Variants of a minibinder against a Sphingopyxis YbjN domain-containing protein

A glycine lies in one strand of the target, a YbjN domain-containing protein from Sphingopyxis, with its backbone open to hydrogen bonding. The site around it combines aromatic and aliphatic strand residues with loops rich in aspartate.

Target sequence: MGPITARAALALAPLALFPATPAHAELVNAANPETIKAIVESQGWPATIVAKDGDDPYIESNRAGLKFLVLFMNCDAGERCKTLQYYMGFSDAKDVTLDRLNQWNKEKRFARAYKDDAGDPVLEMDVDLDFQGIPRENVGETFNTWASLMDSFRAYVFEK

Starting minibinder, 94 residues: ERFDDLDPAGKEAALKRFMQDPANLRRVKQALRKLLREARGRQSSEAAVEAADRLVELWNEYVRTRDAGARDELARAIVAYITAVGVDGFDFID

Predicted structure:
Amino acid sequence: MGPITARAALALAPLALFPATPAHAELVNAANPETIKAIVESQGWPATIVAKDGDDPYIESNRAGLKFLVLFMNCDAGERCKTLQYYMGFSDAKDVTLDRLNQWNKEKRFARAYKDDAGDPVLEMDVDLDFQGIPRENVGETFNTWASLMDSFRAYVFEK
Amino acid sequence: ERFDDLDPAGKEAALKRFMQDPANLRRVKQALRKLLREARGRQSSEAAVEAADRLVELWNEYVRTRDAGARDELARAIVAYITAVGVDGFDFID
């Protein structure tokens, strides 16, 4: 009895029918500060656009008494901005060490910490919104992430 | 000698000289607006925010008039502010 080589049937994996993602979700970029302001306000936070004479605009806001800025960057004479940076700092925590801030950067995601020119600890989170940007819900989520990071950073900087 | 290493009178003189050249004014404007944003984005006192706002007002007066008196007032106010807050945002000045 000779060996019979069983022919391997090509297993055709069925095409998985993925539900269509909402490919038509509103995309948000950084070109219109009023759109970003509205998203900040939708978090329940106040928002004021500061825009002067061809300078890059920014938004002033706060959450639960923590002031922060939304900086518009990679602009063309203050317009058609491509990225955002969320920014906050403490003016009364100069004793936090560089080693402690380096440890923050090792352990935390999404935002960087450093001492500025005054020796104050600052926190920054960049969001790339180039081209058509990202879904509005994702921009909203970056603000939720930012809020959590600000709370953690306050606790971290003042912890003894 | 770097700007950071100058005493207050030396910093004032360097700023006055630097601002005389119209080509330098854009960099000074950028530096002043950075100081204001930082004051507003930190948990800063109302007095610190008001002092930073005053720098921008003095800048606007100097740009409008180009008066040497306005330049000198602005330079003095900048040095007073950066000394009081302990910042240095003018390292581009030699």

All structures here are computed, and the effects on binding are estimates that no experiment has tested.

At the start, binder G41, at the end of helix 2, pairs its backbone with that glycine, target G89. In the following loop, binder R42 reaches target D116 and D120, while binder Q43 lies against target L66, K67 and F90. Every edit is to the binder, and each variant is built on the running best.

G86→H adds a side chain at a loop position that only grazes target D117 and A118. Predicted affinity is essentially unchanged, and the starting design remains the running best. The histidine makes the same faint contact, so it probably has little to offer the interface.

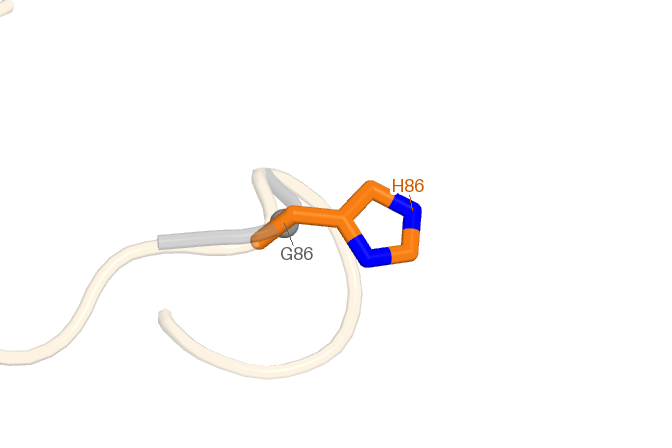
G86→H is shown with the old residue in gray and the new in orange, with no target residue (blue in close-ups) near enough to draw. Only one of the repeated predictions is pictured each time, with dashes for its possible hydrogen bonds; the text goes by what most predictions agree on, which may be fewer bonds.

G41→F replaces the glycine that shares a backbone hydrogen bond with target G89. The modelled interface deteriorates sharply, and glycine stays. The variant cannot be placed reliably on the target. A likely reason is that the close approach of the two backbones leaves no room for an aromatic ring.

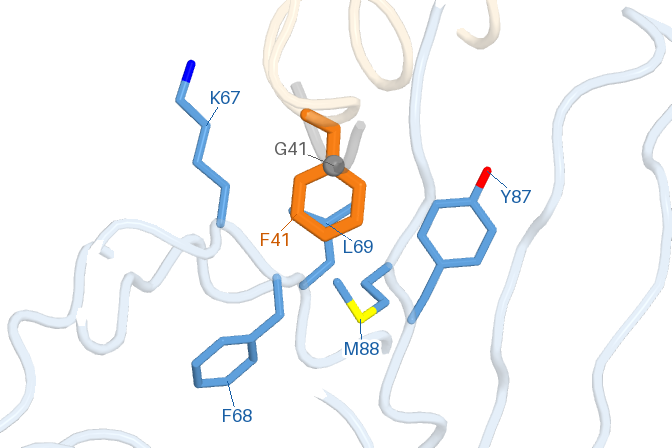
G41→F is shown with target K67, F68, L69, Y87 and M88.

D88→R reverses the charge of a loop residue in marginal contact with target D117. Predicted affinity increases greatly, making this the running best. Binder R88 forms a backbone-to-backbone hydrogen bond with D117, and the backbone of binder R42 gains one to target K67. Neither bond requires an arginine side chain, so the benefit may come from replacing a negative charge with a positive one beside an acidic loop.

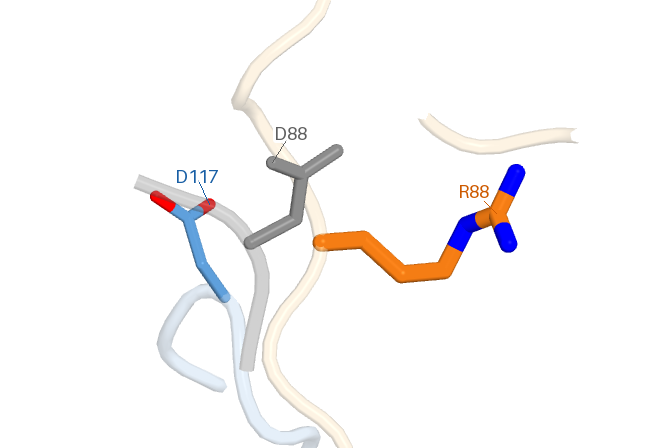
D88→R is shown with target D117.

G86→H returns, now alongside binder R88, with the glycine still just brushing target D117 and A118. This time the edit is predicted to be damaging, and it is dropped. The histidine again hardly reaches those residues, so the contacts do not explain why the background matters.

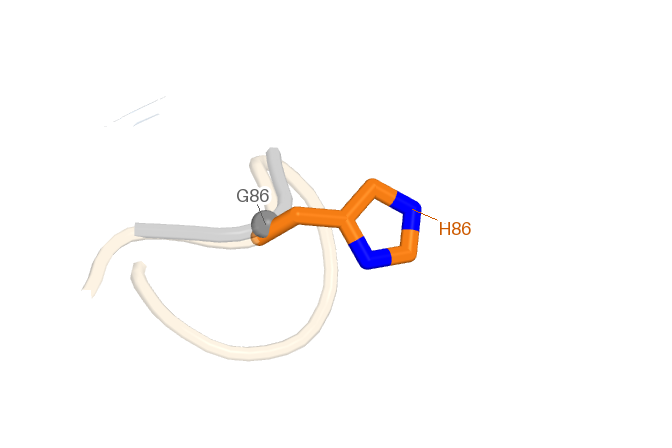
G86→H is shown with no target residue close enough to draw.

K34→R alters a helix 2 residue that forms a salt bridge with target D117. The edit is predicted to be tolerated, without a gain, and is not kept. Arginine preserves the bridge and rests against D117. Binder E38 also meets D117 and binder R37 reaches target Y87, while binder R33 loses its packing against target D55. Either positive residue seems adequate.

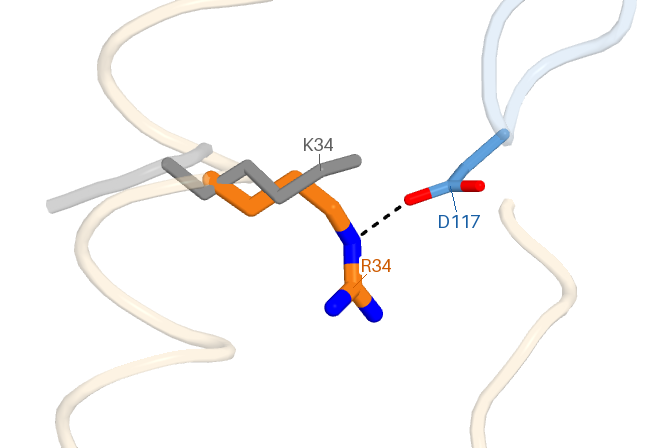
K34→R is shown beside target D117.

K34→Y/R40→D/R42→Y/V87→M spans helix 2 and two loops. Beforehand, binder K34, R40 and R42 pair with target D117, E60 and D116/D120 respectively, and binder V87 skims target D117 and A118. Predicted affinity decreases steeply, leaving the running best in place. No dependable complex emerges. Removing positive partners from an acidic surface is a plausible cause, though no single edit can be blamed.

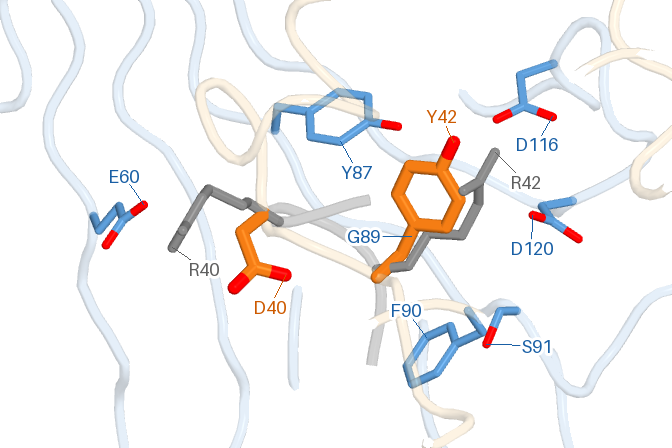
R42→Y and R40→D are shown with target residues including E60, G89, D116 and D120.

A48→R lengthens a helix 3 residue that has no consistent contact with the target. The modelled interface improves, and the edit is carried forward. The arginine forms a salt bridge with target D120. Binder R42 and S45 gain hydrogen bonds to target Y87 and K67 respectively, while the backbone of binder Q43 loses one to target S91. The long, positive side chain probably helps by reaching an acid that alanine cannot.

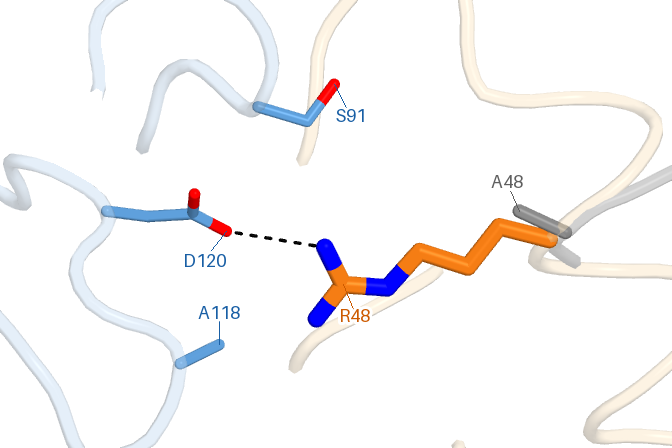
A48→R is shown with target S91, A118 and D120.

R48→L exchanges that arginine, paired with target D120, for a hydrophobic residue. Predicted affinity decreases, so arginine stays. Leucine finds no lasting partner, and binder R42 loses contacts with target K67, Y87 and F90, although binder Q43 recovers its bond to target S91. Together with alanine, this suggests that the position needs charge and reach more than bulk.

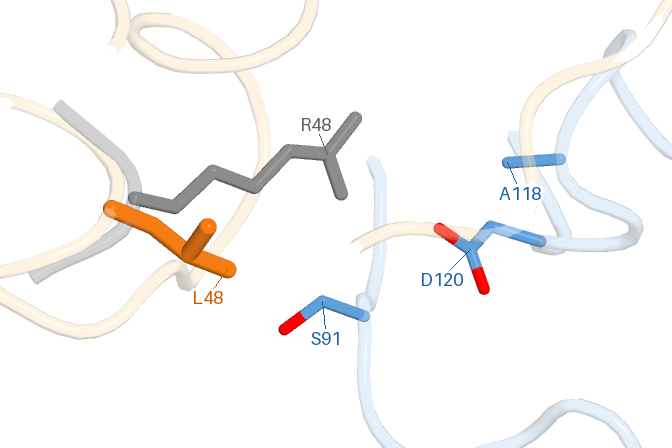
R48→L is shown with target S91, A118 and D120.

K29→R/R37→S/R40→E/G89→I changes helix 2 and the binder's C-terminal loop. Binder R37 lies on target Y58 and binder R40 pairs with target E60, while binder K29 and G89 lightly touch target D55 and D117 respectively. The combination is predicted to be severely damaging and is discarded. R29 forms a salt bridge with D55, S37 still meets Y58, and I89 has no stable contact. Binder E40 now puts a negative charge against target E60, and binder K34 loses its bridge to D117. Repulsion at E60 is a reasonable suspect, but it is not tested alone.

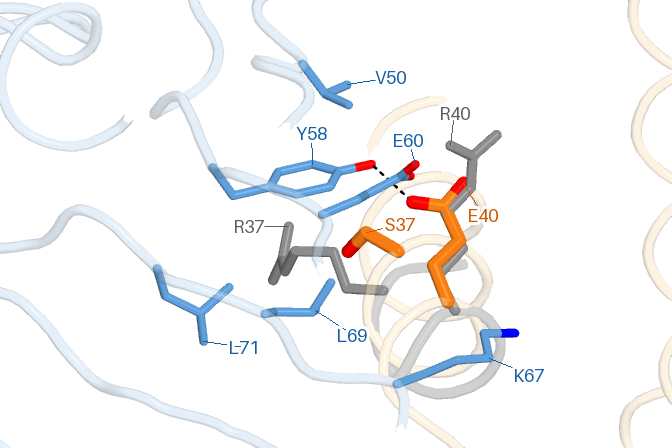
R40→E and R37→S are shown with target V50, Y58, E60, K67, L69 and L71.

E38→V/R40→Y/Q43→Y/R48→H replaces an acid near target D116, the arginines paired with target E60 and D120, and the glutamine that hydrogen bonds to the backbone of target K67 and G89. The modelled interface deteriorates badly, and none of the edits is retained. The binder's position becomes uncertain. The loss of polar partners probably outweighs any relief of repulsion at D116, though the effects cannot be separated.

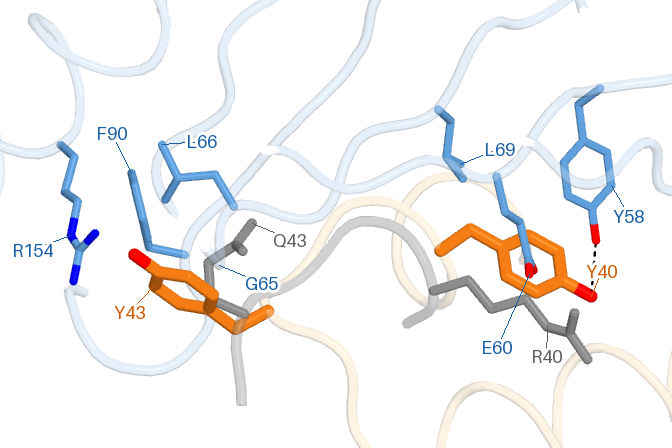
Q43→Y and R40→Y are shown with target residues including Y58, E60, L66 and F90.

V85→I slightly enlarges a helix 4 residue at the fringe of target K94 and A118. Predicted affinity holds level, and the running best stands. Isoleucine stays just as peripheral, and although binder V87 settles against target A118, that apparently adds little.

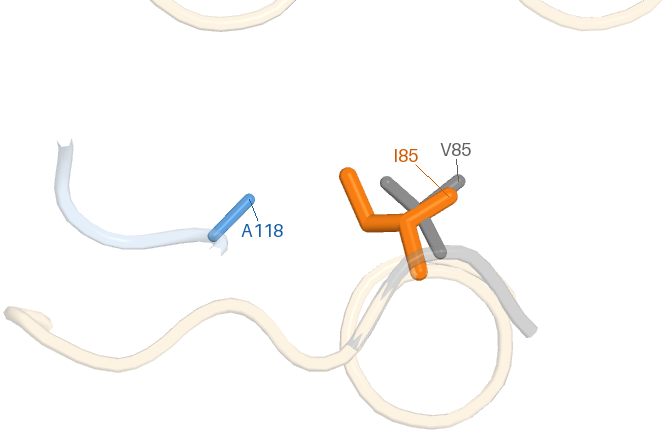
V85→I is shown beside target A118.

R42→K shortens a loop residue that forms salt bridges with target D116 and D120, hydrogen bonds with target K67 and Y87, and lies along target G89 to S91. The edit is predicted to be advantageous and joins the running best. Lysine keeps both bridges and the G89 contact, though it gives up those hydrogen bonds. Binder S44 and R48 now bond to target S91, while binder S45 releases target K67. The smaller charged group may let its neighbours fit more closely.

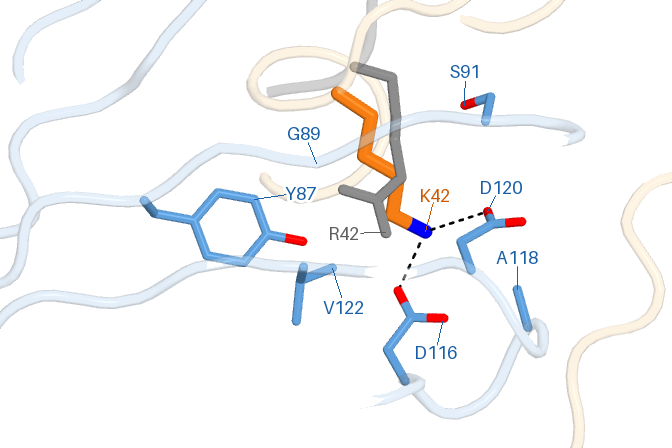
R42→K is shown with target residues including Y87, G89, S91, D116 and D120.

W59→H shrinks a helix 3 aromatic that makes no regular target contact. The modelled interface is about as good as before, and tryptophan is retained. Histidine also stays off the target, which likely explains the neutral result, despite a few contacts shifting elsewhere.

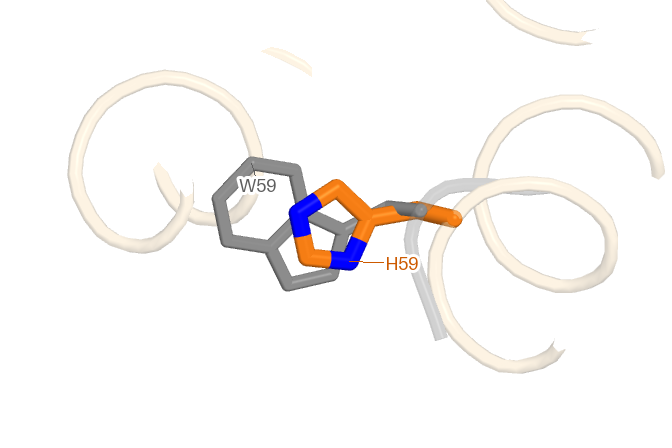
W59→H is shown with no target residue within drawing range.

Q30→D places an acid at a helix 2 position without a persistent target partner. It is predicted to be tolerated but does not displace the running best. Aspartate finds no partner either. Binder R33 and R40 gain contacts with target D55 and Y58 respectively, perhaps offsetting the lost bridge between binder K29 and D55.

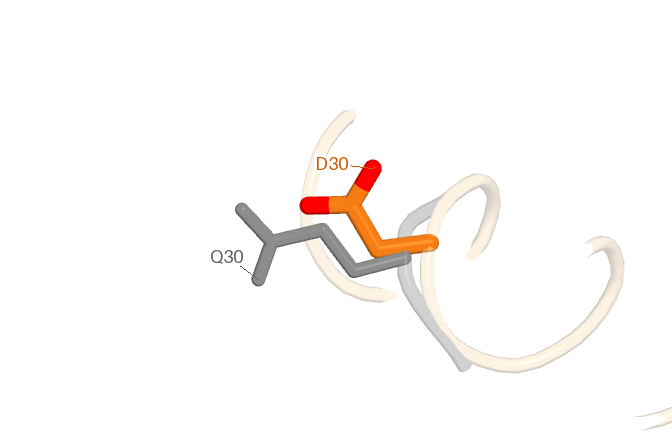
Q30→D is shown with no target residue near enough to appear.

K29→R/Q30→D/A31→E/G89→R edits the lysine paired with target D55 and three binder residues with no sustained target contact. Predicted affinity increases, and all four edits are carried forward. Binder R89 forms a salt bridge with target D117, as binder K34 loses its own. R29 only grazes target D53, D30 sits near the like charge of target D55, and E31 stays clear. Binder R33 bonds to the backbone of D53 and binder R37 reaches target L71, while the side chains of binder S44 and R48 let go of target S91. The new bridge is a plausible contributor, but no variant isolates it.

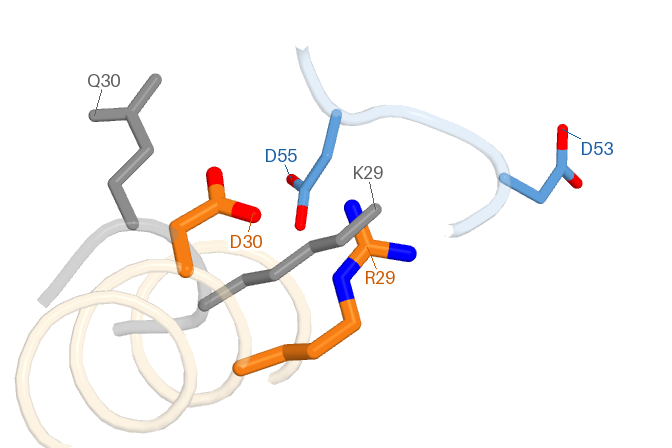
K29→R and Q30→D are shown with target D53 and D55.

S45→P replaces a loop serine that, in the running best, again hydrogen bonds to target K67. Predicted affinity scarcely moves, and serine stays. Proline only brushes target S91, and binder Q43 and S44 each lose a backbone bond to that residue. Binder R37 trades its contact with target L71 for a salt bridge to target D55, which may compensate.

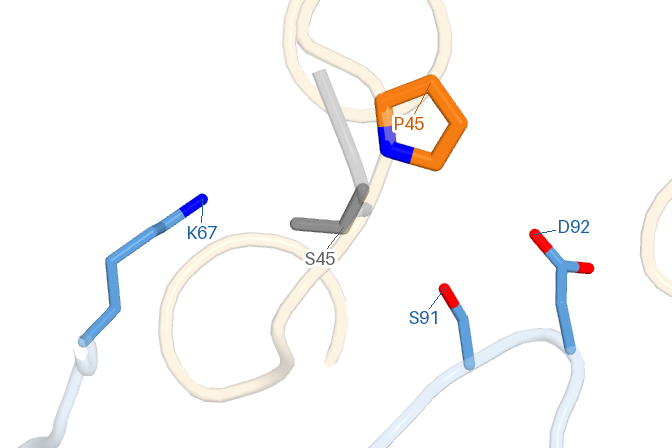
S45→P is shown with target K67, S91 and D92.

The best design overall carries K29→R/Q30→D/A31→E/R42→K/A48→R/D88→R/G89→R. Its interface is modelled with confidence, and its predicted binding is far better than that of the start.

Final sequence: ERFDDLDPAGKEAALKRFMQDPANLRRVRDELRKLLREARGKQSSEARVEAADRLVELWNEYVRTRDAGARDELARAIVAYITAVGVRRFDFID

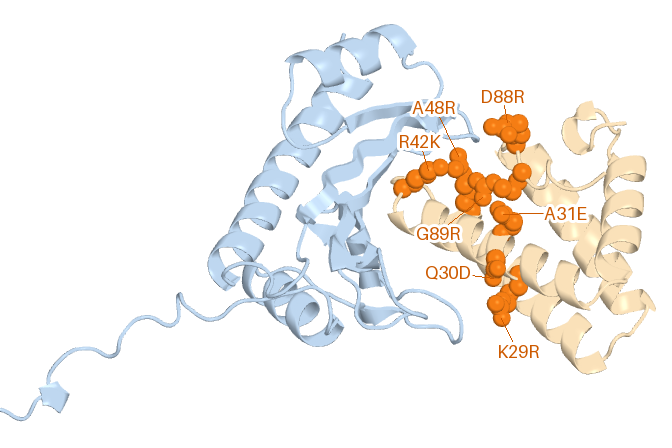
The whole final complex is shown with the target in pale blue, the binder in pale orange and the side chains that differ from the start as orange spheres.

Against this target, the predictions favor close backbone pairing surrounded by positive charge. At the centre, they favor glycine at binder 41 against target G89. The neighbouring Q43 bonds to the target backbone at K67, G89 and S91, although it is never edited alone. The target's acidic residues are best met by lysine at binder 42 for D116 and D120, arginine at 48 for D120, and arginine in place of aspartate at 88 beside D117. Binder arginines at 33, 37, 40 and 89 complete the modelled interface at target D55, Y58, E60 and D117 respectively, though their separate contributions are unknown.

The predictions disfavor a bulky ring at binder 41, leucine at 48, histidine at 86 once R88 is present, and combinations that replace the interface arginines with acidic or aromatic residues. The single edits tried at binder 30, 34, 45, 59 and 85 make little predicted difference.